# Minibinder design against a Beephvirinae minor tail protein

A phenylalanine near the N-terminus of the target, a minor tail protein from Beephvirinae, offered its aromatic ring to a binding site made mostly of beta strands.

Target sequence: MSGNDNISFTIRVVAATTTLTLNDYVLSVENPAANVTVNLPAVASVPPGRTYIIKRDATATQTVTLDGAGSETINGATTRAVGAAGTAGACVIISDGAEWHVIGSY

Starting binder sequence: MELNSSEEMLRRGKSGELMRRMMQMVDEMLRQFLQSKKGKKADETQTIELSPEQQELLQEAEEIFRYFLEEKKRGKNFEINVSS

Computed backbone of the complex, before any changes:
């Protein structure tokens, strides 16, 4: 069984406000009963270049919002919406060691 | 001067394509995961065993994510729209 390097590719599904952990990679919000906040870890607690993919349920009317730890920012703002209510959406974010950047979305 | 080589222009085009392929893989894996867990409320993490081809794509995508970060820090337009 494989001489390949294993990259830990994880999927976690939530229906309510949560905090990303160091074990997460893909987090998808499905069937929420209320608007969801996805709290990002502090930038200092992750290595530079740490990437997360956050996705939302295409059918839910609730919002999904990324929130930087403390006053930390995502593309220069303390919060970032993931897609729009009622449509599929995603954000690919990456840490530069000081703040978060969105490098892909839909 | 060897700024903005033809190779770099091709890399930018290939990088966008790789981002799309990566997100398509993520979407497909999520769809399969949700079908196995349909209607669930579990806060459950699953590590996905990737095929060698998928693992190669993930490694290439991680490289491209860092490339996009560096381009964004240089002020270039970077938010790749991966839908359709």
């Amino acid at each position: 069984m494989s001489g390949n390097d294993n990259i830990s590719f994880t999927i976690r599904v939530v229906a309510a406000t949560t905090t990303l952990t160091l074990n997460d990679y893909v987090l998808s919000v499905e069937n929420p009963a209320a608007n969801v906040t996805v709290n990002l870890p502090a930038v200092a607690s992750v290595p530079p270049g740490r990437t997360y993919i956050i996705k939302r349920d295409a059918t839910a009317t609730q919002t999904v919002t990324l929130d930087g730890a403390g006053s930390e920012t995502i593309n220069g703002a303390t919060t970032r919406a993931v897609g729009a209510a009622g449509t599929a959406g995603a954000c690919v974010i990456i840490s530069d060691g000081a703040e978060w950047h969105v490098i892909g979305s839909y | 001067m060897e700024l903005n080589s033809s190779e770099e222009m091709l890399r930018r085009g290939k990088s966008g394509e790789l981002m799309r392929r990566m997100m398509q893989m993520v979407d497909e894996m999520l769809r399969q995961f949700l079908q196995s867990k349909k209607g669930k409320k579990a806060d459950e993490t699953q590590t996905i065993e990737l095929s060698p081809e998928q693992q190669e794509l993930l490694q290439e995508a991680e490289e491209i994510f860092r490339y996009f970060l560096e381009e964004k820090k240089r002020g270039k337009n970077f938010e790749i729209n991966v839908s359709s």

All structures and binding outcomes here were computed, not measured. The 84-residue binder laid two helices across the site, while its connecting loop paired with the target strand around Phe9 and its tail with the one around Ile103. Each variant made substitutions in the incumbent, the best binder up to that point.

1. Leu30 to Phe with Glu44 to Arg was predicted to be very harmful. Leu30, in the first helix, had rested against target Ser28 and Lys55, while loop residue Glu44 made little contact. The variant could not be placed reliably on the target, so crowding by the larger ring remained only a possible cause.

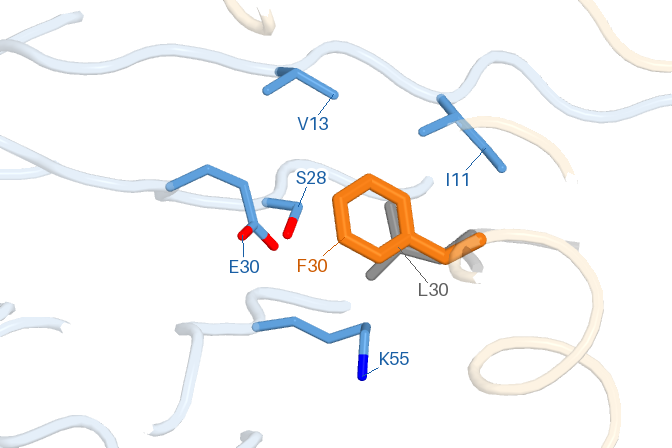
Leu30 to Phe, with the old side chain gray, the new one orange, and target Ile11, Val13, Ser28, Glu30 and Lys55 blue. Throughout, dashed lines are the polar contacts of just the one model drawn; the description keeps to bonds found in a majority of the models.

2. Ile48 to Asn and Leu50 to Phe, both in the connecting loop, were predicted to be harmful. Polar Asn48 gave up the isoleucine's packing against target Phe9 and Ile11. Phe50 took over the backbone bond to target Phe9, but binder Val26 and Met29 lost that ring, suggesting a disrupted hydrophobic cluster.

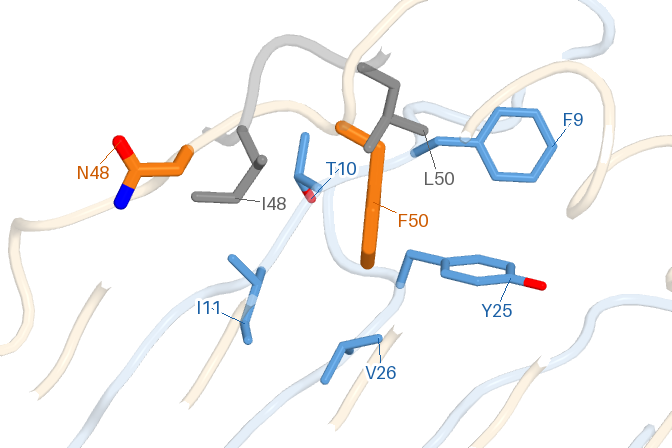
Leu50 to Phe and Ile48 to Asn near target Phe9, Thr10 and Ile11, with the old binder overlaid on the new pose.

3. Val26 to Thr with Leu30 to Val was predicted to be helpful, and this variant became the incumbent. In the first helix, Thr26 kept target Phe9 and Val26 and added Ile53. Val30 kept target Lys55 and exchanged Ser28 for Ile11. Compact, branched side chains may have fitted the sheet well here, though neither substitution was tested alone.

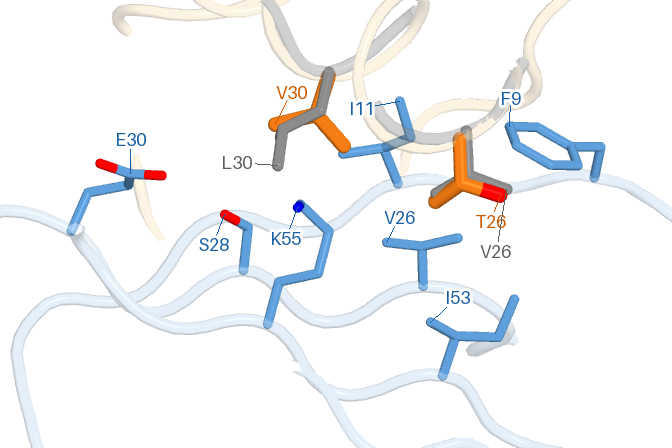
Leu30 to Val and Val26 to Thr against target Phe9, Ile11, Val26, Ile53 and Lys55.

4. Changing Phe33 to Ile and Glu44 to Lys was predicted to do harm. The ring of Phe33, in the first helix, had spanned target Ile11 and Val13, whereas isoleucine reached only the former. Lys44 gained packing and a backbone bond with target Val13, apparently too little to compensate.

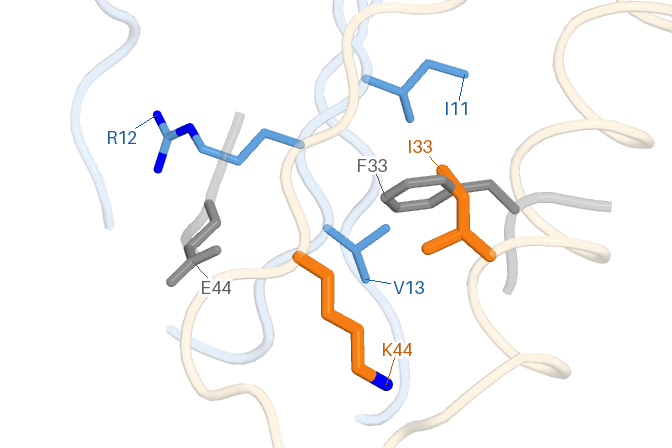
Phe33 to Ile and Glu44 to Lys beside target Ile11, Arg12 and Val13.

5. For Glu62 to Arg with Glu79 to Asp, the predicted effect was harmful. Glu62, in the second helix, had hydrogen-bonded to target Tyr25 and Thr51, and arginine kept neither bond. In the tail, Asp79 retained the charge but lost the salt bridge to target Arg80, plausibly because it was one carbon shorter.

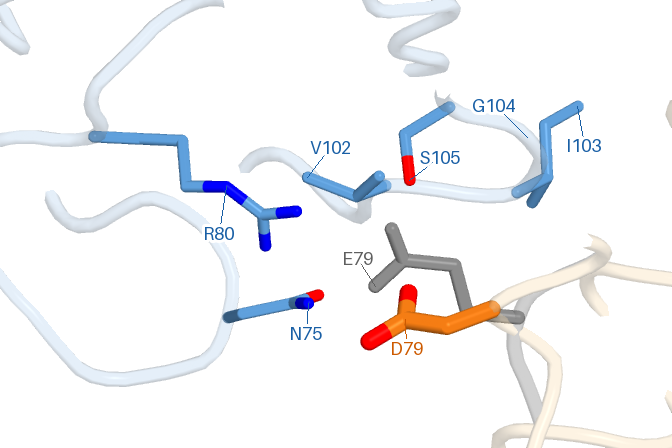
Glu79 to Asp near target Arg80, Val102 and Ser105.

6. Ile48 to Leu and Lys73 to Arg were together predicted to be harmful. Leu48 kept the same contacts with target Phe9 and Ile11, and Arg73, in the second helix, packed more fully against target Asp96. The contacts did not explain the result.

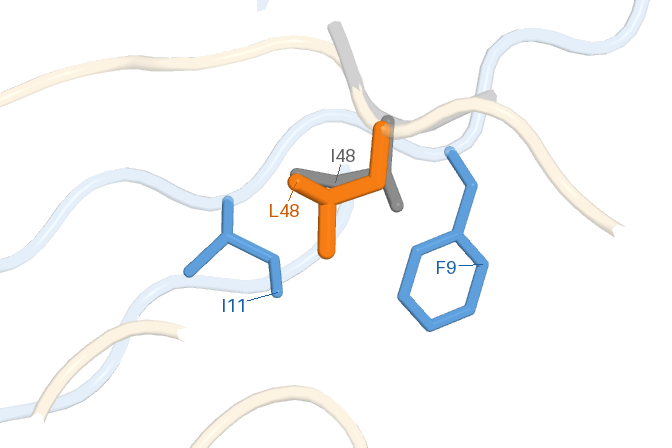
Ile48 to Leu beside target Phe9 and Ile11.

7. Leu34 to Asp with Leu58 to Ile was predicted to be strongly harmful. Leu34, in the first helix, had covered target Val13 and Glu30. Aspartate lost that packing, and the glutamate probably repelled it. In the second helix, Ile58 held target Ile7 and Phe9 but no longer reached Tyr25.

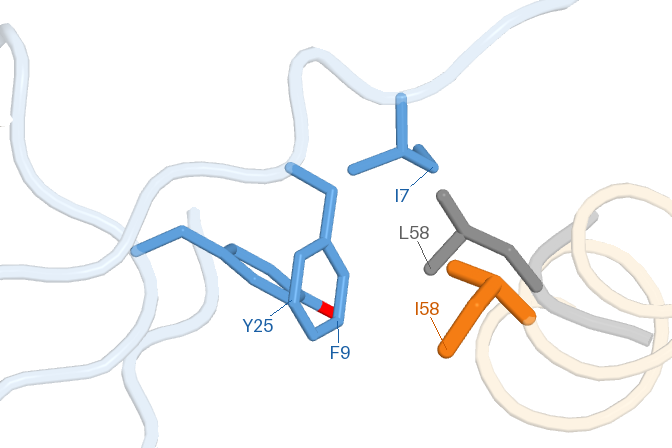
Leu58 to Ile among target Ile7, Phe9 and Tyr25.

8. Substituting Asp27 to His and Glu79 to Ile was predicted to do great harm. Two salt bridges disappeared, from Asp27 in the first helix to target Lys55 and from Glu79 to target Arg80, along with hydrogen bonds to target Tyr106 and Ser105. Nonpolar contact between Ile79 and target Val102 and Gly104 seemed a poor replacement.

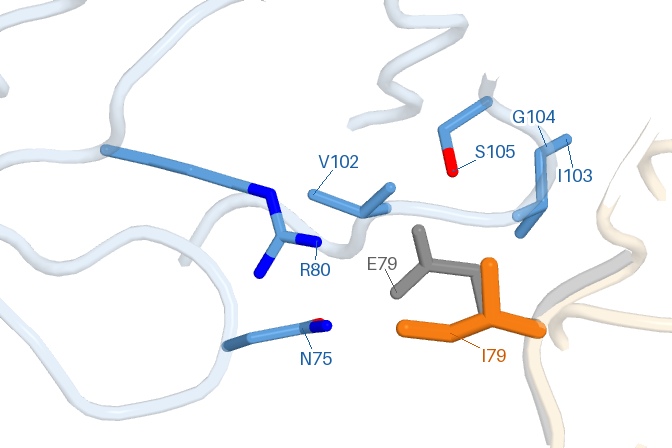
Glu79 to Ile near target Arg80, Val102 and Gly104.

9. Gln46 to Ile with Ile80 to Lys came out as harmful in the prediction. Loop position 46 kept its backbone bond to target Ile11. Lys80, however, lost the backbone pairing with target Ile103 and Ser105, making a loosened tail the likelier cause. Binder Asp43 also lost its salt bridge to target Arg12.

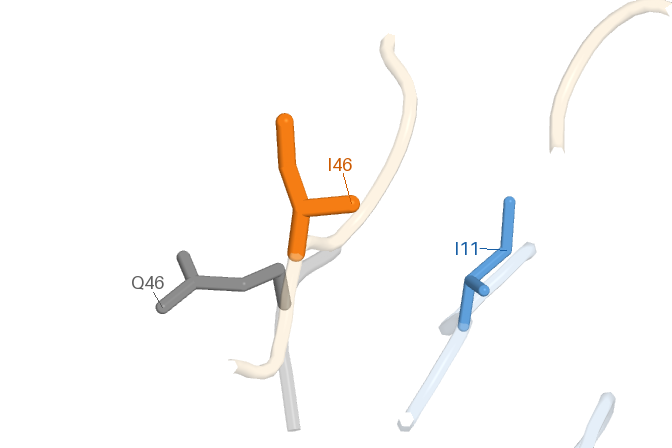
Gln46 to Ile beside target Ile11.

10. Leu34 to Lys, Gln46 to Val and Val82 to Leu were predicted to be helpful, and all three were carried forward. Lys34 formed a salt bridge with target Glu30, while Val46 preserved the backbone bond to target Ile11. In the tail, Leu82 added packing against target Gly104, Ser105 and Tyr106 to an existing backbone bond. Either the charge pairing or the extra nonpolar contact could have contributed.

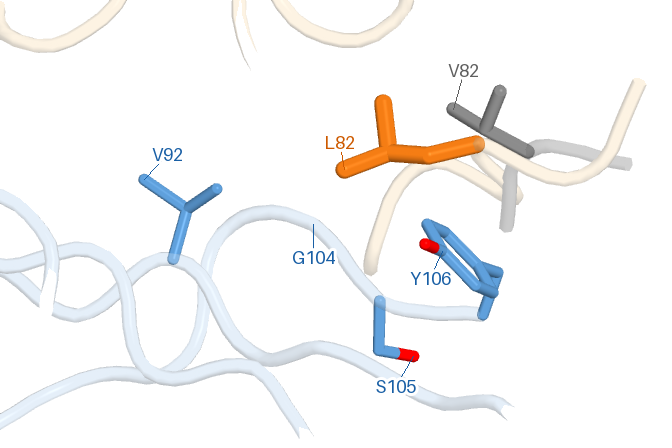
Val82 to Leu near target Gly104, Ser105 and Tyr106.

11. Phe65 to Ile with Ile80 to Val was predicted to be very harmful. From the second helix, Phe65 had covered target Thr51, Val92 and Ile103, but isoleucine met only target Ile94 and Ile103. Binder Glu62 also let go of target Tyr25. Since Val80 kept its backbone bonds, the missing ring was the more evident suspect.

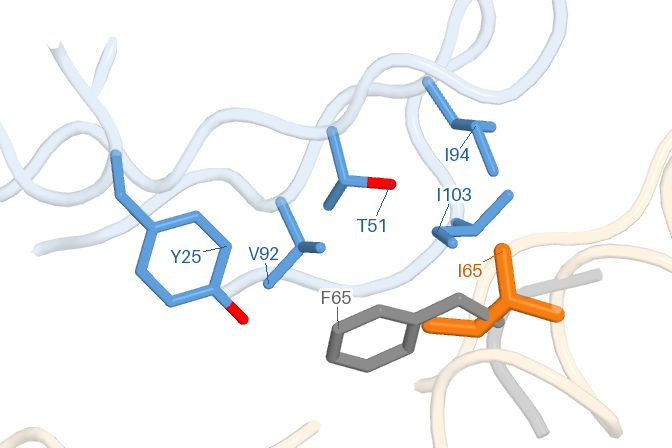
Phe65 to Ile among target Thr51, Val92, Ile94 and Ile103.

12. Val30 to Ile, Asp43 to Asn and Phe68 to Tyr had a strongly harmful predicted effect. In the loop, neutral Asn43 reduced the salt bridge with target Arg12 to a hydrogen bond. Ile30 added contact with target Val26, but its bulk may have shifted the helix, as binder Asp27 lost its hydrogen bond to target Tyr106. Tyr68 stayed against target Ile103.

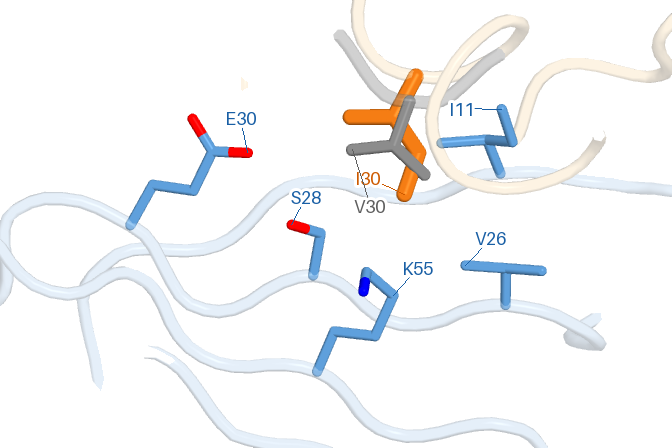
Val30 to Ile near target Ile11, Val26 and Lys55.

13. Met23 to Phe, Arg66 to Met and Ile80 to Leu were predicted to be harmful. Phe23, in the first helix, left target Ile53 and spread over Ala90, Val92 and Gly104 through Tyr106. Binder Glu79 and Leu82 lost packing there, so the ring may have displaced the tail. Met66 met target Gly49, and Leu80 kept its backbone bonds.

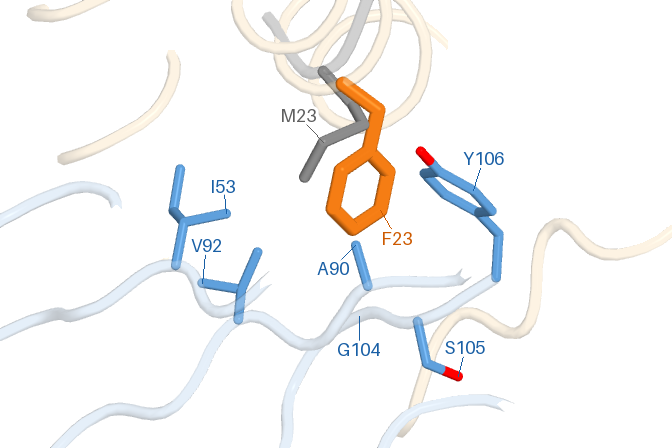
Met23 to Phe near target Ile53, Ala90, Val92 and Tyr106.

14. With Phe33 to Met and Leu82 to Glu, the predicted harm was large. Methionine, like isoleucine earlier, held target Ile11 but missed Val13. Glu82 made no lasting contact where leucine had lain along target Gly104 through Tyr106, perhaps because burying a charge there was costly.

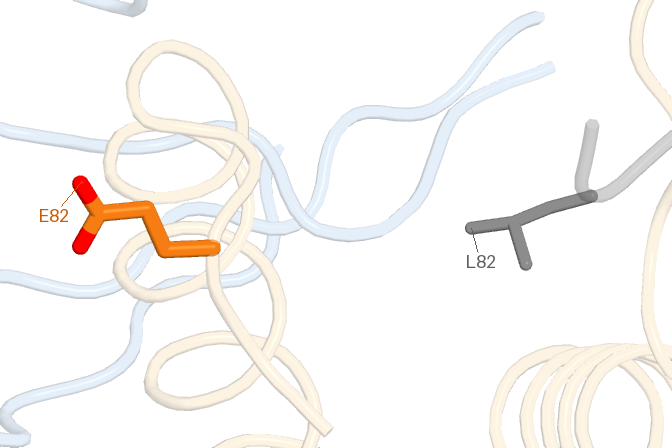
Leu82 to Glu, with the old binder overlaid on the new pose and no target residue near enough to draw.

15. Phe33 to Ile with Ala42 to Asn was predicted to be harmful. Position 33 again lost target Val13, which loop position 42 only grazed before and after. The recurrence with a different partner substitution strengthened the case for the aromatic ring.

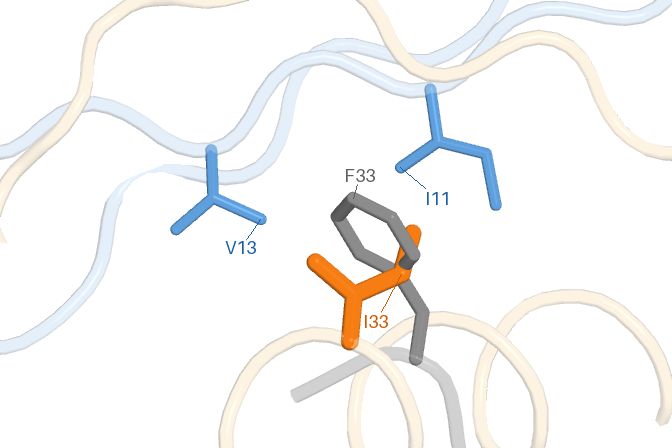
Phe33 to Ile beside target Ile11 and Val13.

16. Leu58 to Ala and Leu82 to Tyr were predicted to be severely harmful. Alanine lost target Ile7, probably leaving the cluster around target Phe9 underfilled. Tyr82 retained leucine's contacts, but binder Asp27 lost its hydrogen bond to target Tyr106, so the larger ring may also have been disruptive.

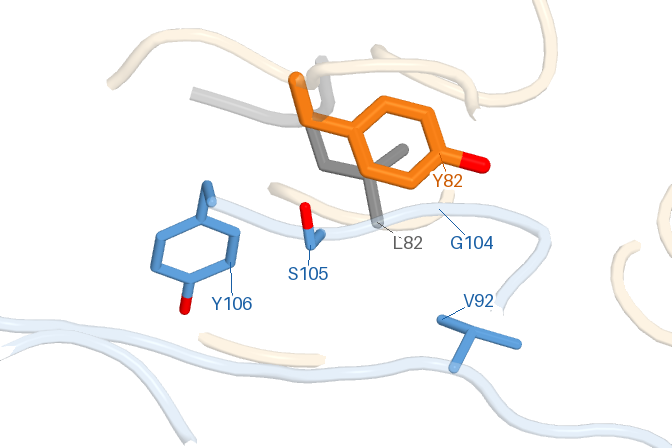
Leu82 to Tyr near target Gly104, Ser105 and Tyr106.

17. Glu62 to Ile and Leu69 to Ile, both in the second helix, were predicted to do harm. Ile69 kept target Ile94, Asp96 and His101. Ile62 still met target Ile7 but lost packing and hydrogen bonding with Tyr25, a loss shared with the earlier arginine and a plausible cause.

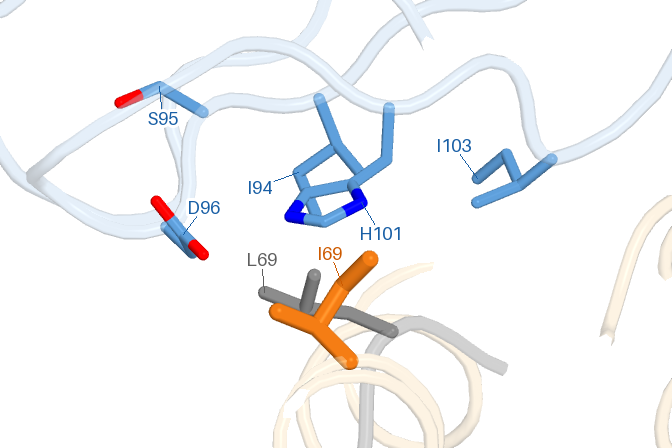
Leu69 to Ile beside target Ile94, Asp96 and His101.

18. Ala42 to Leu with Ser84 to Gln was predicted to be helpful, giving a new incumbent. Where alanine had only brushed target Val13, Leu42 packed against it and target Val14. Position 84 had no stable contact in either form, so the added hydrophobic packing was the likelier source of the gain.

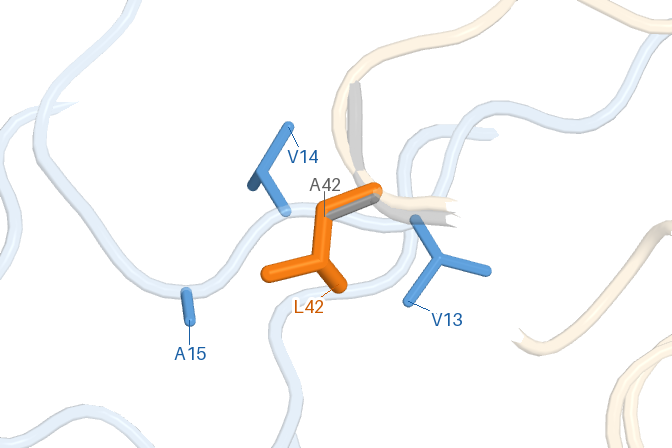
Ala42 to Leu beside target Val13, Val14 and Ala15.

Variant 18 was the best overall, with a confidently modelled interface and far better predicted binding than the start. It carried Val26 to Thr, Leu30 to Val, Leu34 to Lys, Ala42 to Leu, Gln46 to Val, Val82 to Leu and Ser84 to Gln.

Final binder sequence: MELNSSEEMLRRGKSGELMRRMMQMTDEMVRQFKQSKKGKKLDETVTIELSPEQQELLQEAEEIFRYFLEEKKRGKNFEINLSQ

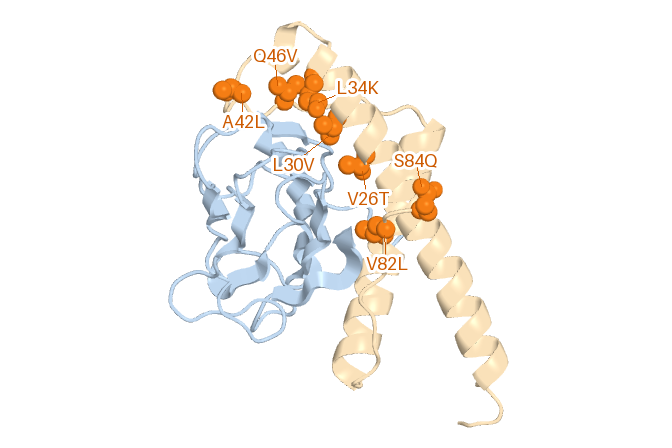
The final complex, with the target pale blue, the binder pale orange, and side chains that differ from the start as orange spheres.

Because substitutions always came in groups, the preferences at each position were inferred. The predictions favored hydrophobic cover for the target stretch from Ile7 to Val14, supplied by binder Phe33, Leu42, Ile48 and Leu58, with compact Thr26 and Val30 where the first helix met the sheet. They also favored binder Phe65 over target Val92 and Ile103, and a tail paired through the backbones of Ile80 and Leu82.

The preferred charges complemented the target's: binder Asp27, Lys34, Asp43 and Glu79 faced target Lys55, Glu30, Arg12 and Arg80 respectively, and binder Glu62 hydrogen-bonded to target Tyr25. On the binder, the predictions disfavored replacing those acids, removing the rings at 33 and 65, enlarging 23 or 30, shrinking 58, and placing an acid at 34 or a charge at 80 or 82. Even swaps between leucine and isoleucine could not be assumed harmless.